Side-chain substitutions in a nanobody directed at AGAP010889-PA

The target is AGAP010889-PA of the Anopheles gambiae species complex, in a sequence that may be a single domain: MNMGVTQYKPYEVVKKPVENKIIYCVNKTPYRNTEYLMTIFDLKDVFFPYISLEVCRRVLNALDINLFIGNSLQYQALQEAGRTNVDKMPMIQVTDVMTYMPQLQYMIRSSNLNQESQANKRARIS

The starting binder is a nanobody, numbered sequentially rather than by an antibody convention: DVQLVESGGGLVQPGGSLRLSCAASESLESLGSLAWYRQGPGEQRELVAVIGTEGATFYADSVKGRFTISRDNAKNMVYLLMSNLRPEDTAVYYCNRLLGGPWGQGTQVTVSS

In silico complex, binder last:
Amino acid sequence: MNMGVTQYKPYEVVKKPVENKIIYCVNKTPYRNTEYLMTIFDLKDVFFPYISLEVCRRVLNALDINLFIGNSLQYQALQEAGRTNVDKMPMIQVTDVMTYMPQLQYMIRSSNLNQESQANKRARIS
Amino acid sequence: DVQLVESGGGLVQPGGSLRLSCAASESLESLGSLAWYRQGPGEQRELVAVIGTEGATFYADSVKGRFTISRDNAKNMVYLLMSNLRPEDTAVYYCNRLLGGPWGQGTQVTVSS
């Protein structure tokens, strides 16, 4: 079988470079390789491991980013590719991750910096 | 092009409350997510709160539980209700699109005993 735009399976997982990291992505539309999704767990785990998934969801929602609940075949493909925490995990378009990464970093840095600053203030103020 | 005009600042004692307003020259729905920022004396501008078009919110940890961002799309207004104010909340407050520009004049909030 040739690798290319023709898919014999409805869903495939591919490794894509996203912001200098390799991300496991599944196609959004069956038999098409034009749009890709990744789980928000992988987004958080790879790029923002110091925040909770809850914070990650809140940031994504505040940015009006569409999240997708995949079907069982997409999650099965991700599980077979070795991804964890995939069952019913919301997914995000890879193009949205690339487009909004600066906003994500800015908002999450504000949360992380404030958490670090508050801890430092408590230690110094006593 | 897009104008966002801040108002409602003032002098307040610690523990007090203020509501800031931001009037948009265009429909808020066309502007997407909107945010309040602040810049204290000698500090860099920092994000305070964000609100999406459907009302989802995000707060900087320094203000979570004390500040509330809201939007009224019918009135083209964004608000920041600030409660239990502290001297470290002293800053010029700005409204803008997230990572947008240019900046307006802002509105000064001074918390002093």
């Amino acid at each position: 079988m040739n690798m290319g735009v023709t898919q014999y399976k409805p869903y495939e997982v591919v490794k894509k470079p996203v912001e200098n990291k390799i991300i496991y992505c599944v196609n959004k539309t069956p038999y098409r390789n034009t749009e890709y999704l990744m789980t928000i767990f992988d987004l958080k785990d790879v790029f923002f491991p110091y925040i909770s998934l809850e914070v990650c969801r809140r940031v994504l929602n505040a940015l009006d980013i569409n999240l997708f609940i995949g079907n069982s075949l997409q999650y099965q493909a991700l599980q077979e590719a070795g991804r964890t925490n995939v069952d019913k995990m919301p997914m995000i378009q890879v193009t949205d991750v690339m487009t909004y990464m600066p906003q994500l970093q800015y908002m999450i840095r504000s949360s992380n910096l404030n958490q670090e600053s508050q801890a430092n203030k408590r230690a110094r103020i006593s | 092009d897009v104008q966002l005009v801040e108002s409602g600042g003032g002098l307040v004692q610690p523990g007090g409350s203020l509501r800031l307003s931001c009037a948009a020259s265009e429909s808020l729905e066309s502007l997407g997510s909107l945010a309040w920022y602040r810049q204290g004396p000698g500090e860099q501008r920092e994000l305070v709160a964000v609100i999406g078009t459907e009302g989802a919110t995000f707060y900087a940890d320094s203000v979570k539980g004390r500040f509330t961002i809201s939007r009224d799309n019918a009135k083209n207004m964004v608000y920041l209700l600030m409660s239990n104010l502290r001297p470290e909340d002293t800053a010029v407050y700005y409204c803008n699109r997230l990572l947008g520009g240019p900046w307006g004049q802002g509105t000064q909030v001074t918390v002093s005993s």

The site comprises two helical stretches of the target, Val55 to Leu63 and Pro102 to Ser111, and a loop bearing Asp64. Initially, binder Ser33 and Thr53 hydrogen-bond to Asp64, while binder Tyr37, Leu47, Val50, Phe58, Leu98 and Leu99 pack around target Tyr106 and Met107. All structures and outcomes here are computational predictions, not assay results. Each mutant is made from, and compared with, the best design so far, called the incumbent.

The first mutant has leucine in place of Ile51 and arginine in place of Leu99, and is probably a much weaker binder than the incumbent. No reliable pose emerges. Ile51 only grazes target Ala62, whereas Leu99 packs against target Gln103 and Tyr106, so a charge on that packing surface is the likelier cause, although the two are not separated.

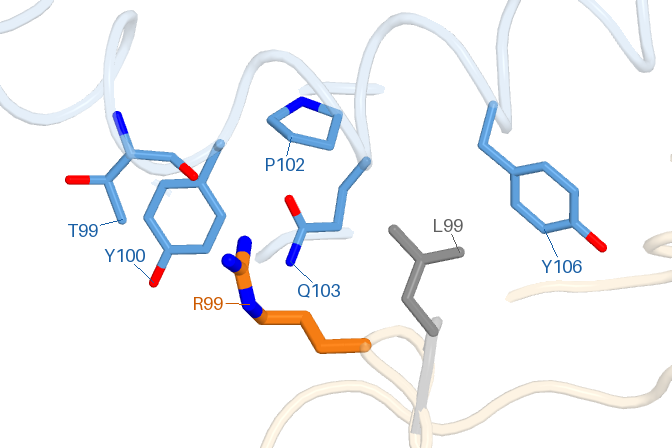
Arginine in place of Leu99, overlaid on the earlier pose near target Gln103 and Tyr106, with the old side chain gray, the new orange and target residues blue. In every panel, a dashed line is a polar contact in that particular model; the text counts only contacts that most of the models share.

When arginine replaces Gly52, and tyrosines replace Thr53 and Phe58, the predicted complex is far weaker. It has no dependable geometry. Gly52 lies just off target Ala62 and Asp64, where arginine may not fit, but the substitutions also disturb Thr53 at Asp64 and Phe58 at target Val59 and Met107.

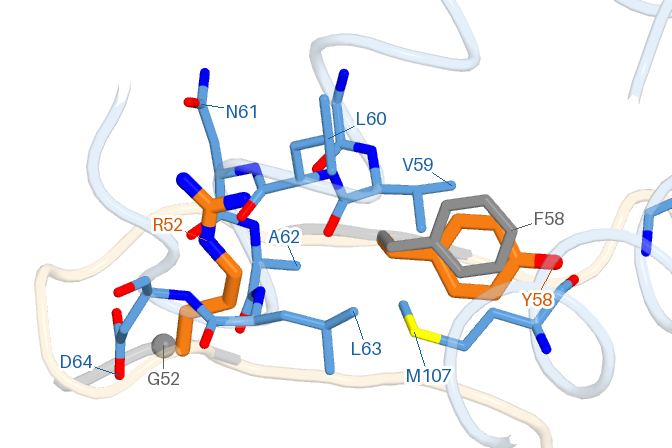
Tyrosine at 58 and arginine at 52, overlaid on the earlier pose near target Val59, Ala62, Asp64 and Met107.

With arginine in place of Ser33 and serines in place of Gly52 and Ala56, modelled binding is impaired. The mutant cannot be placed with confidence. Ser33 hydrogen-bonds to target Asp64 and the Ala62 backbone, and Ala56 rests on target Asn61. All three replacements are larger and may crowd this edge of the site.

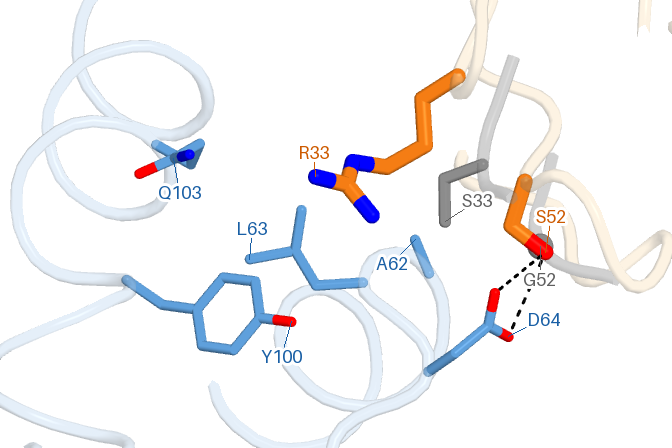
Arginine at 33 and serine at 52, with target Ala62, Leu63 and Asp64.

A mutant with valine in place of Gly32 and serine in place of Gly52 is expected to bind far worse than the incumbent. Its pose is uncertain. Both glycines lie at the margin of target Asp64, and either may allow a close approach or a backbone shape that a side chain prevents.

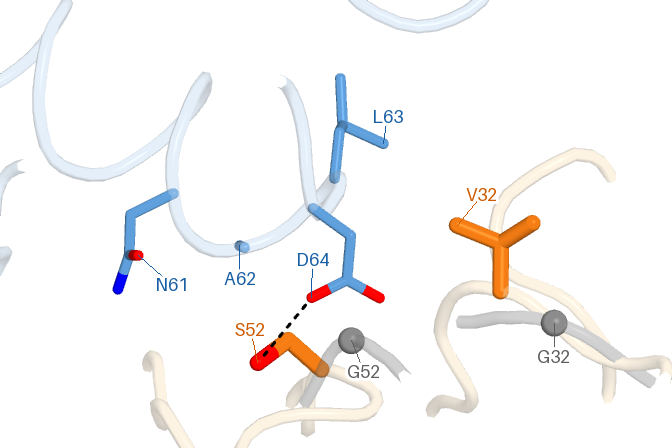
Serine at 52 and valine at 32, beside target Asn61 to Asp64.

With isoleucine in place of Thr53, arginine in place of Glu54 and threonine in place of Gly101, the target is predicted to be engaged better. Ile53 retains only the backbone hydrogen bond to target Asp64, but Arg54 adds hydrogen bonds, packing and a salt bridge to that residue, which Glu54 scarcely reached. Thr101 makes no lasting contact, and binder Val50 loses its packing on target Ala62. Replacing an acid beside an aspartate plausibly helps, though no substitution is tested alone. All three are carried forward, and in this new incumbent Gly52 makes a backbone-to-backbone hydrogen bond with Ala62.

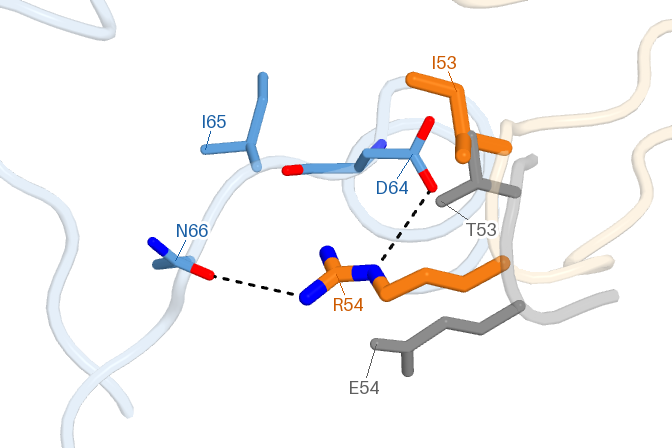
Arginine at 54 and isoleucine at 53, with target Asp64, Ile65 and Asn66.

Once phenylalanines replace Gly52 and Leu98, the nanobody is predicted to bind much more loosely. No convincing pose is found. One ring may obstruct the backbone bond to target Ala62, and the other may be too bulky for the place Leu98 occupies against target Gln103, Tyr106 and Met107.

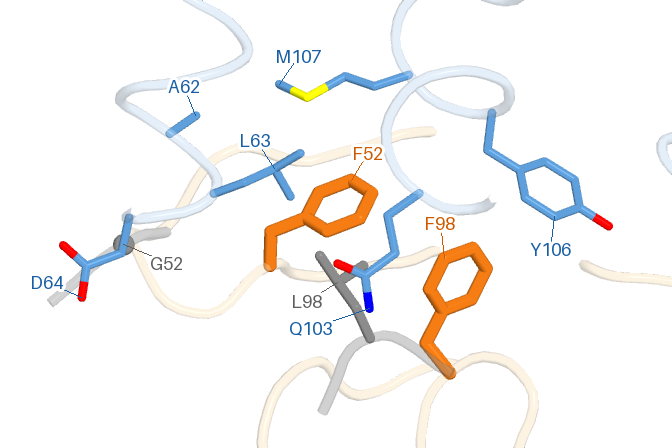
Phenylalanines at 98 and 52, with target Ala62, Gln103, Tyr106 and Met107.

The mutant with methionine in place of Leu34 is probably a stronger binder than the incumbent. Neither residue touches the target consistently, so the contacts offer no explanation. An indirect effect on the neighbouring binder Ser33 is conceivable. Met34 is retained.

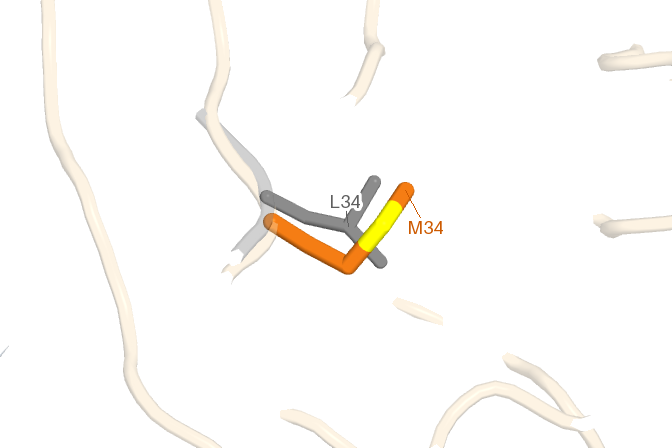
Methionine in place of Leu34, with no target residue near enough to draw.

When tyrosine is introduced in place of Ser33, the computed complex is much weaker. Tyr33 exchanges the hydrogen bond to the target Ala62 backbone for one to the Leu63 backbone, and packs on Leu63. Binder Gly52 loses its bond to Ala62, and Ile53 its hold on target Asp64. Salt bridges gained from binder Arg54 to Asp64 and from binder Asp61 to target Arg58 do not compensate. The ring appears to push CDR2 off the target backbone.

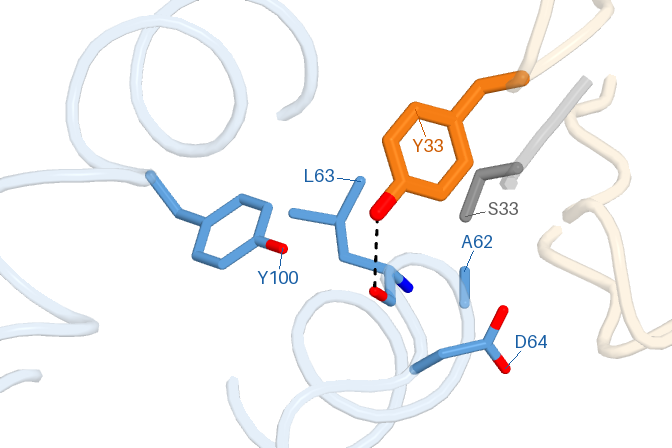
Tyrosine in place of Ser33, with target Ala62, Leu63, Asp64 and Tyr100.

With isoleucine in place of Val50, leucine in place of Ile53 and serine in place of Ala56, predicted binding is severely impaired. Each new residue keeps its predecessor's partner on the target, respectively Met107, Asp64 and Asn61, so the contacts do not account for the loss.

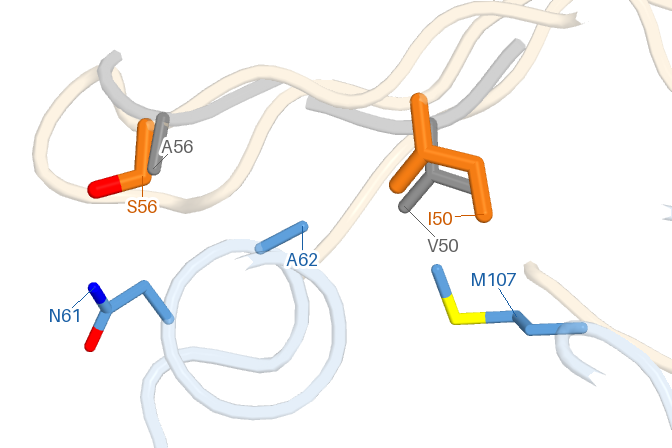
Isoleucine at 50 and serine at 56, with target Asn61, Ala62 and Met107.

A mutant with methionine in place of Val50 and tyrosine in place of Phe58 is expected to bind far worse. It adopts no reliable pose. Both original residues pack on target Met107, and Phe58 also covers target Arg58, Val59 and Ser111. Enlarging both may overfill the space they share.

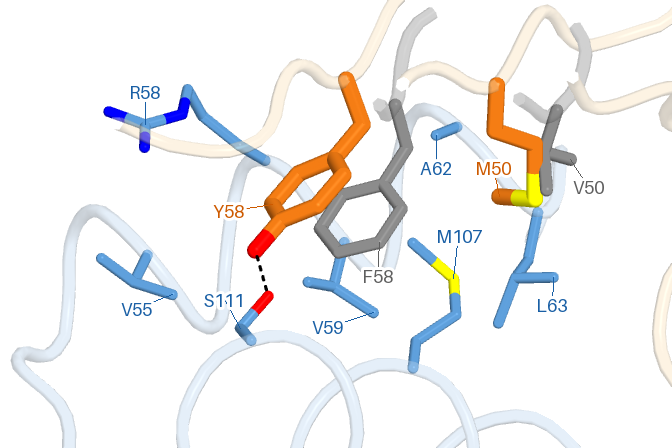
Tyrosine at 58 and methionine at 50, with target Arg58, Val59, Met107 and Ser111.

With asparagine in place of Phe58, the modelled target is engaged far worse than by the incumbent. Asn58 hydrogen-bonds to target Arg58 and still touches Met107, but the packing on Arg58, Val59 and Ser111 disappears, as does the bond from binder Gly52 to target Ala62. A small amide is apparently no substitute for a ring spanning both helices.

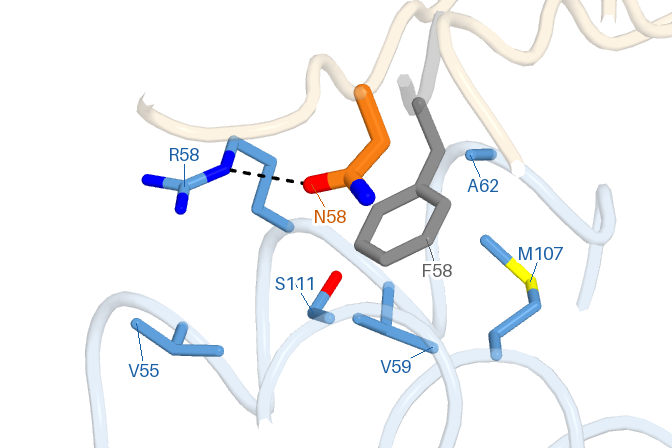
Asparagine in place of Phe58, with target Arg58, Val59, Met107 and Ser111.

Once isoleucine replaces Leu99, the nanobody is predicted to bind more loosely. Both isomers pack on target Pro102, Gln103 and Tyr106, and binder Arg54 even gains a salt bridge to target Asp64. The contacts leave the loss unexplained, though branching nearer the backbone may fit less well.

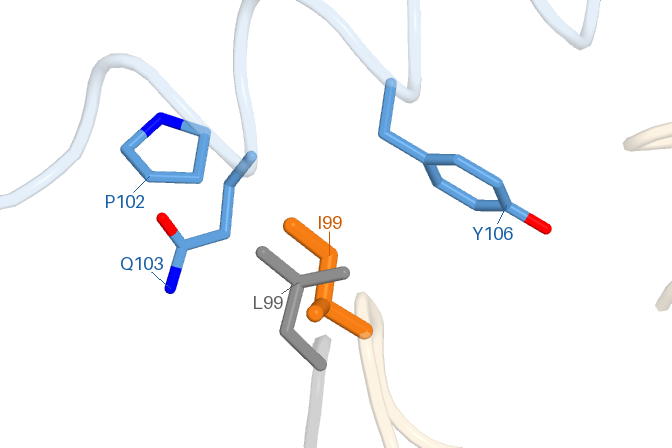
Isoleucine in place of Leu99, with target Pro102, Gln103 and Tyr106.

The mutant with arginine in place of Ser30 and valine in place of Leu98 is probably the stronger binder. Position 30 has no stable target contact before or after. Val98 keeps target Gln103 and Met107 and trades Tyr106 for Leu63, suggesting that the shorter side chain seats better between the helices, though Arg30 may contribute indirectly. Both enter the incumbent.

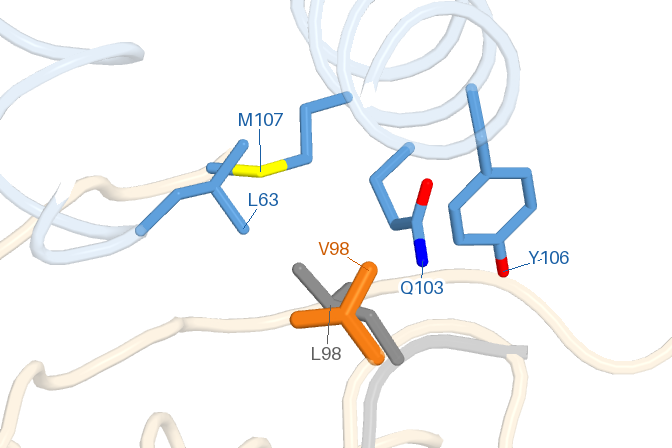
Valine in place of Leu98, with target Leu63, Gln103, Tyr106 and Met107.

When leucine replaces Ile53 and tyrosine replaces Phe58, the predicted complex is about as tight as before. Leu53 reproduces the backbone bond and packing at target Asp64. Tyr58 keeps the packing on target Arg58, Val59 and Met107, loses Ser111 and hydrogen-bonds to the Met107 backbone, while binder Ser33 loses its packing on target Leu63. The incumbent stands. Tolerance of this pair suggests that the earlier losses involving Leu53 or Tyr58 owe more to the accompanying substitutions.

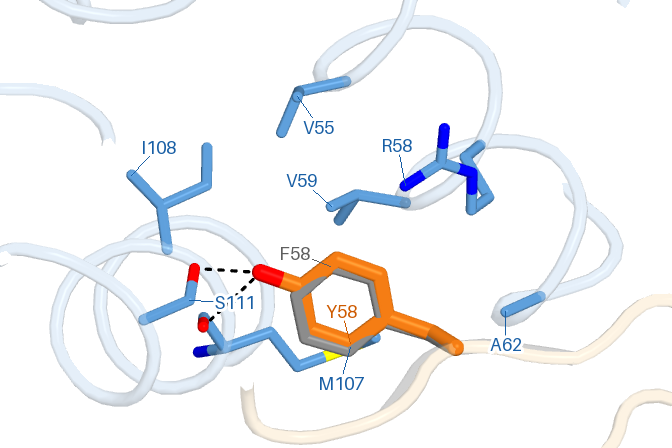
Tyrosine in place of Phe58, with target Arg58, Val59, Met107 and Ser111.

With phenylalanine in place of Val50, tyrosine in place of Arg54 and alanine in place of Val98, computed binding is greatly impaired. No pose is trustworthy. Arg54 by now only brushes target Asp64 and Asn66, so suspicion falls on added bulk where Val50 meets target Ala62 and Met107, or on a gap where Val98 meets target Leu63, Gln103 and Met107.

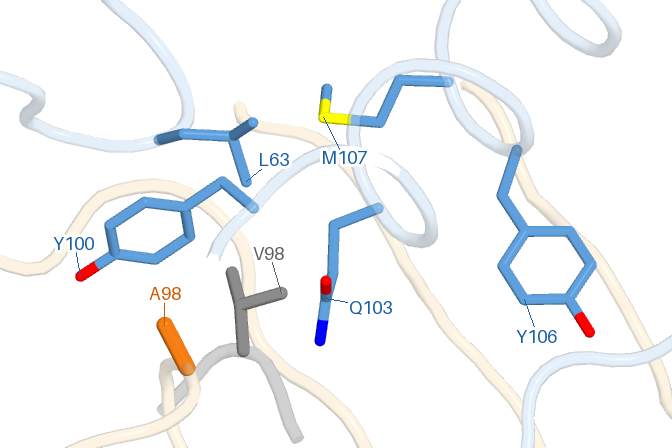
Alanine in place of Val98, with target Leu63, Gln103, Tyr106 and Met107.

A mutant with threonine in place of Gly52 and asparagine in place of Leu99 is expected to bind much worse. Its placement is unresolved. Threonine adds a branch beside the backbone bond to target Ala62, and asparagine offers a polar group where leucine packs on target Pro102, Gln103 and Tyr106. Either could suffice.

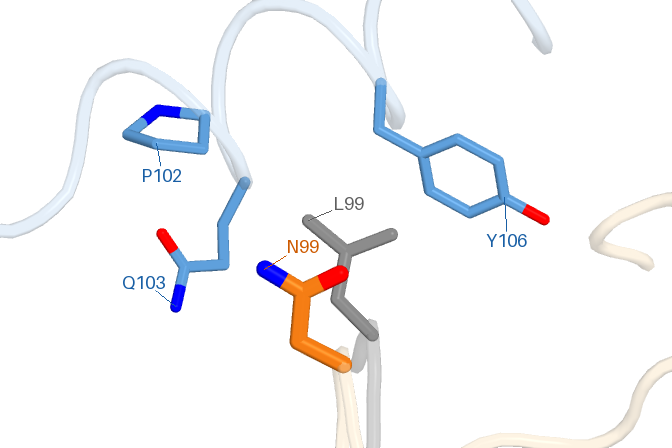
Asparagine in place of Leu99, overlaid on the earlier pose with target Pro102, Gln103 and Tyr106.

With valine alone in place of Gly52, the target is predicted to be engaged far worse. A confident pose is again absent. This isolates position 52 and agrees with every other mutant altered there, implying that the close backbone approach to target Ala62 leaves no room for a side chain.

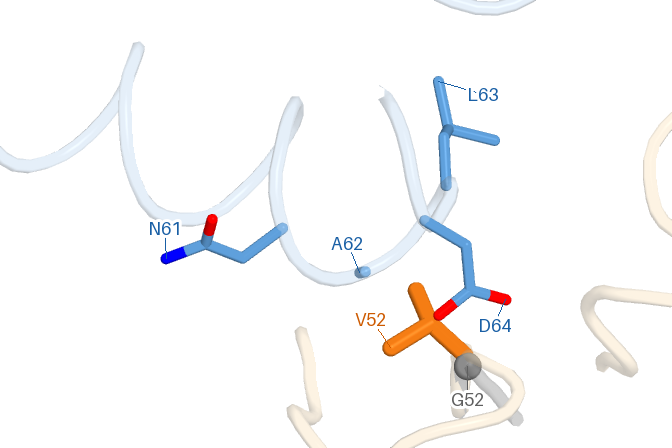
Valine in place of Gly52, overlaid on the earlier pose beside target Asn61 to Asp64.

The best design overall carries Arg30, Met34, Ile53, Arg54, Val98 and Thr101. It has a confidently modelled interface and is predicted to bind far better than the starting nanobody: DVQLVESGGGLVQPGGSLRLSCAASESLERLGSMAWYRQGPGEQRELVAVIGIRGATFYADSVKGRFTISRDNAKNMVYLLMSNLRPEDTAVYYCNRVLGTPWGQGTQVTVSS

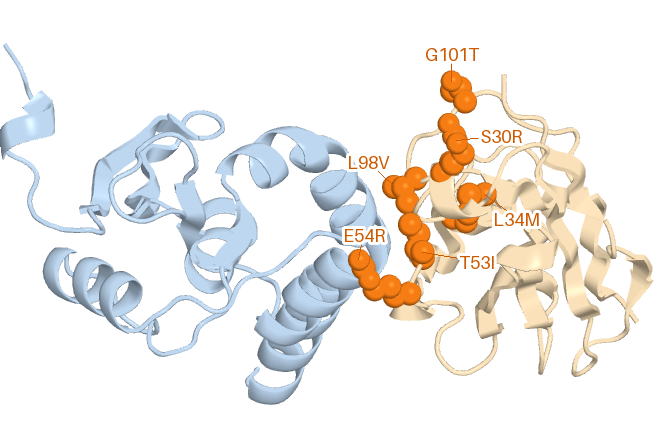
The whole final complex, with the target pale blue, the binder pale orange and side chains that differ from the start as orange spheres.

Along target Asn61 to Asp64, the predictions favor a close backbone fit: glycine at binder position 52, a small serine at 33, and a backbone hydrogen bond from 53, where isoleucine serves and leucine appears tolerated. Ala56 is retained against Asn61. Arginine at 54 accompanies a gain, but its salt bridge is intermittent and absent from the final model. Methionine at 34 is favored without any steady contact.

Around target Tyr106 and Met107, the predictions favor hydrophobic side chains of particular sizes: valine at binder positions 50 and 98, an aromatic ring at 58 and leucine at 99, supported by the unvaried Tyr37 and Leu47. They argue against any side chain at 52, bulk at 33, a small polar residue at 58 and isoleucine at 99. Larger residues at 50, phenylalanine or alanine at 98, and polar or charged residues at 99 also appear best avoided, although these are seen only alongside other substitutions.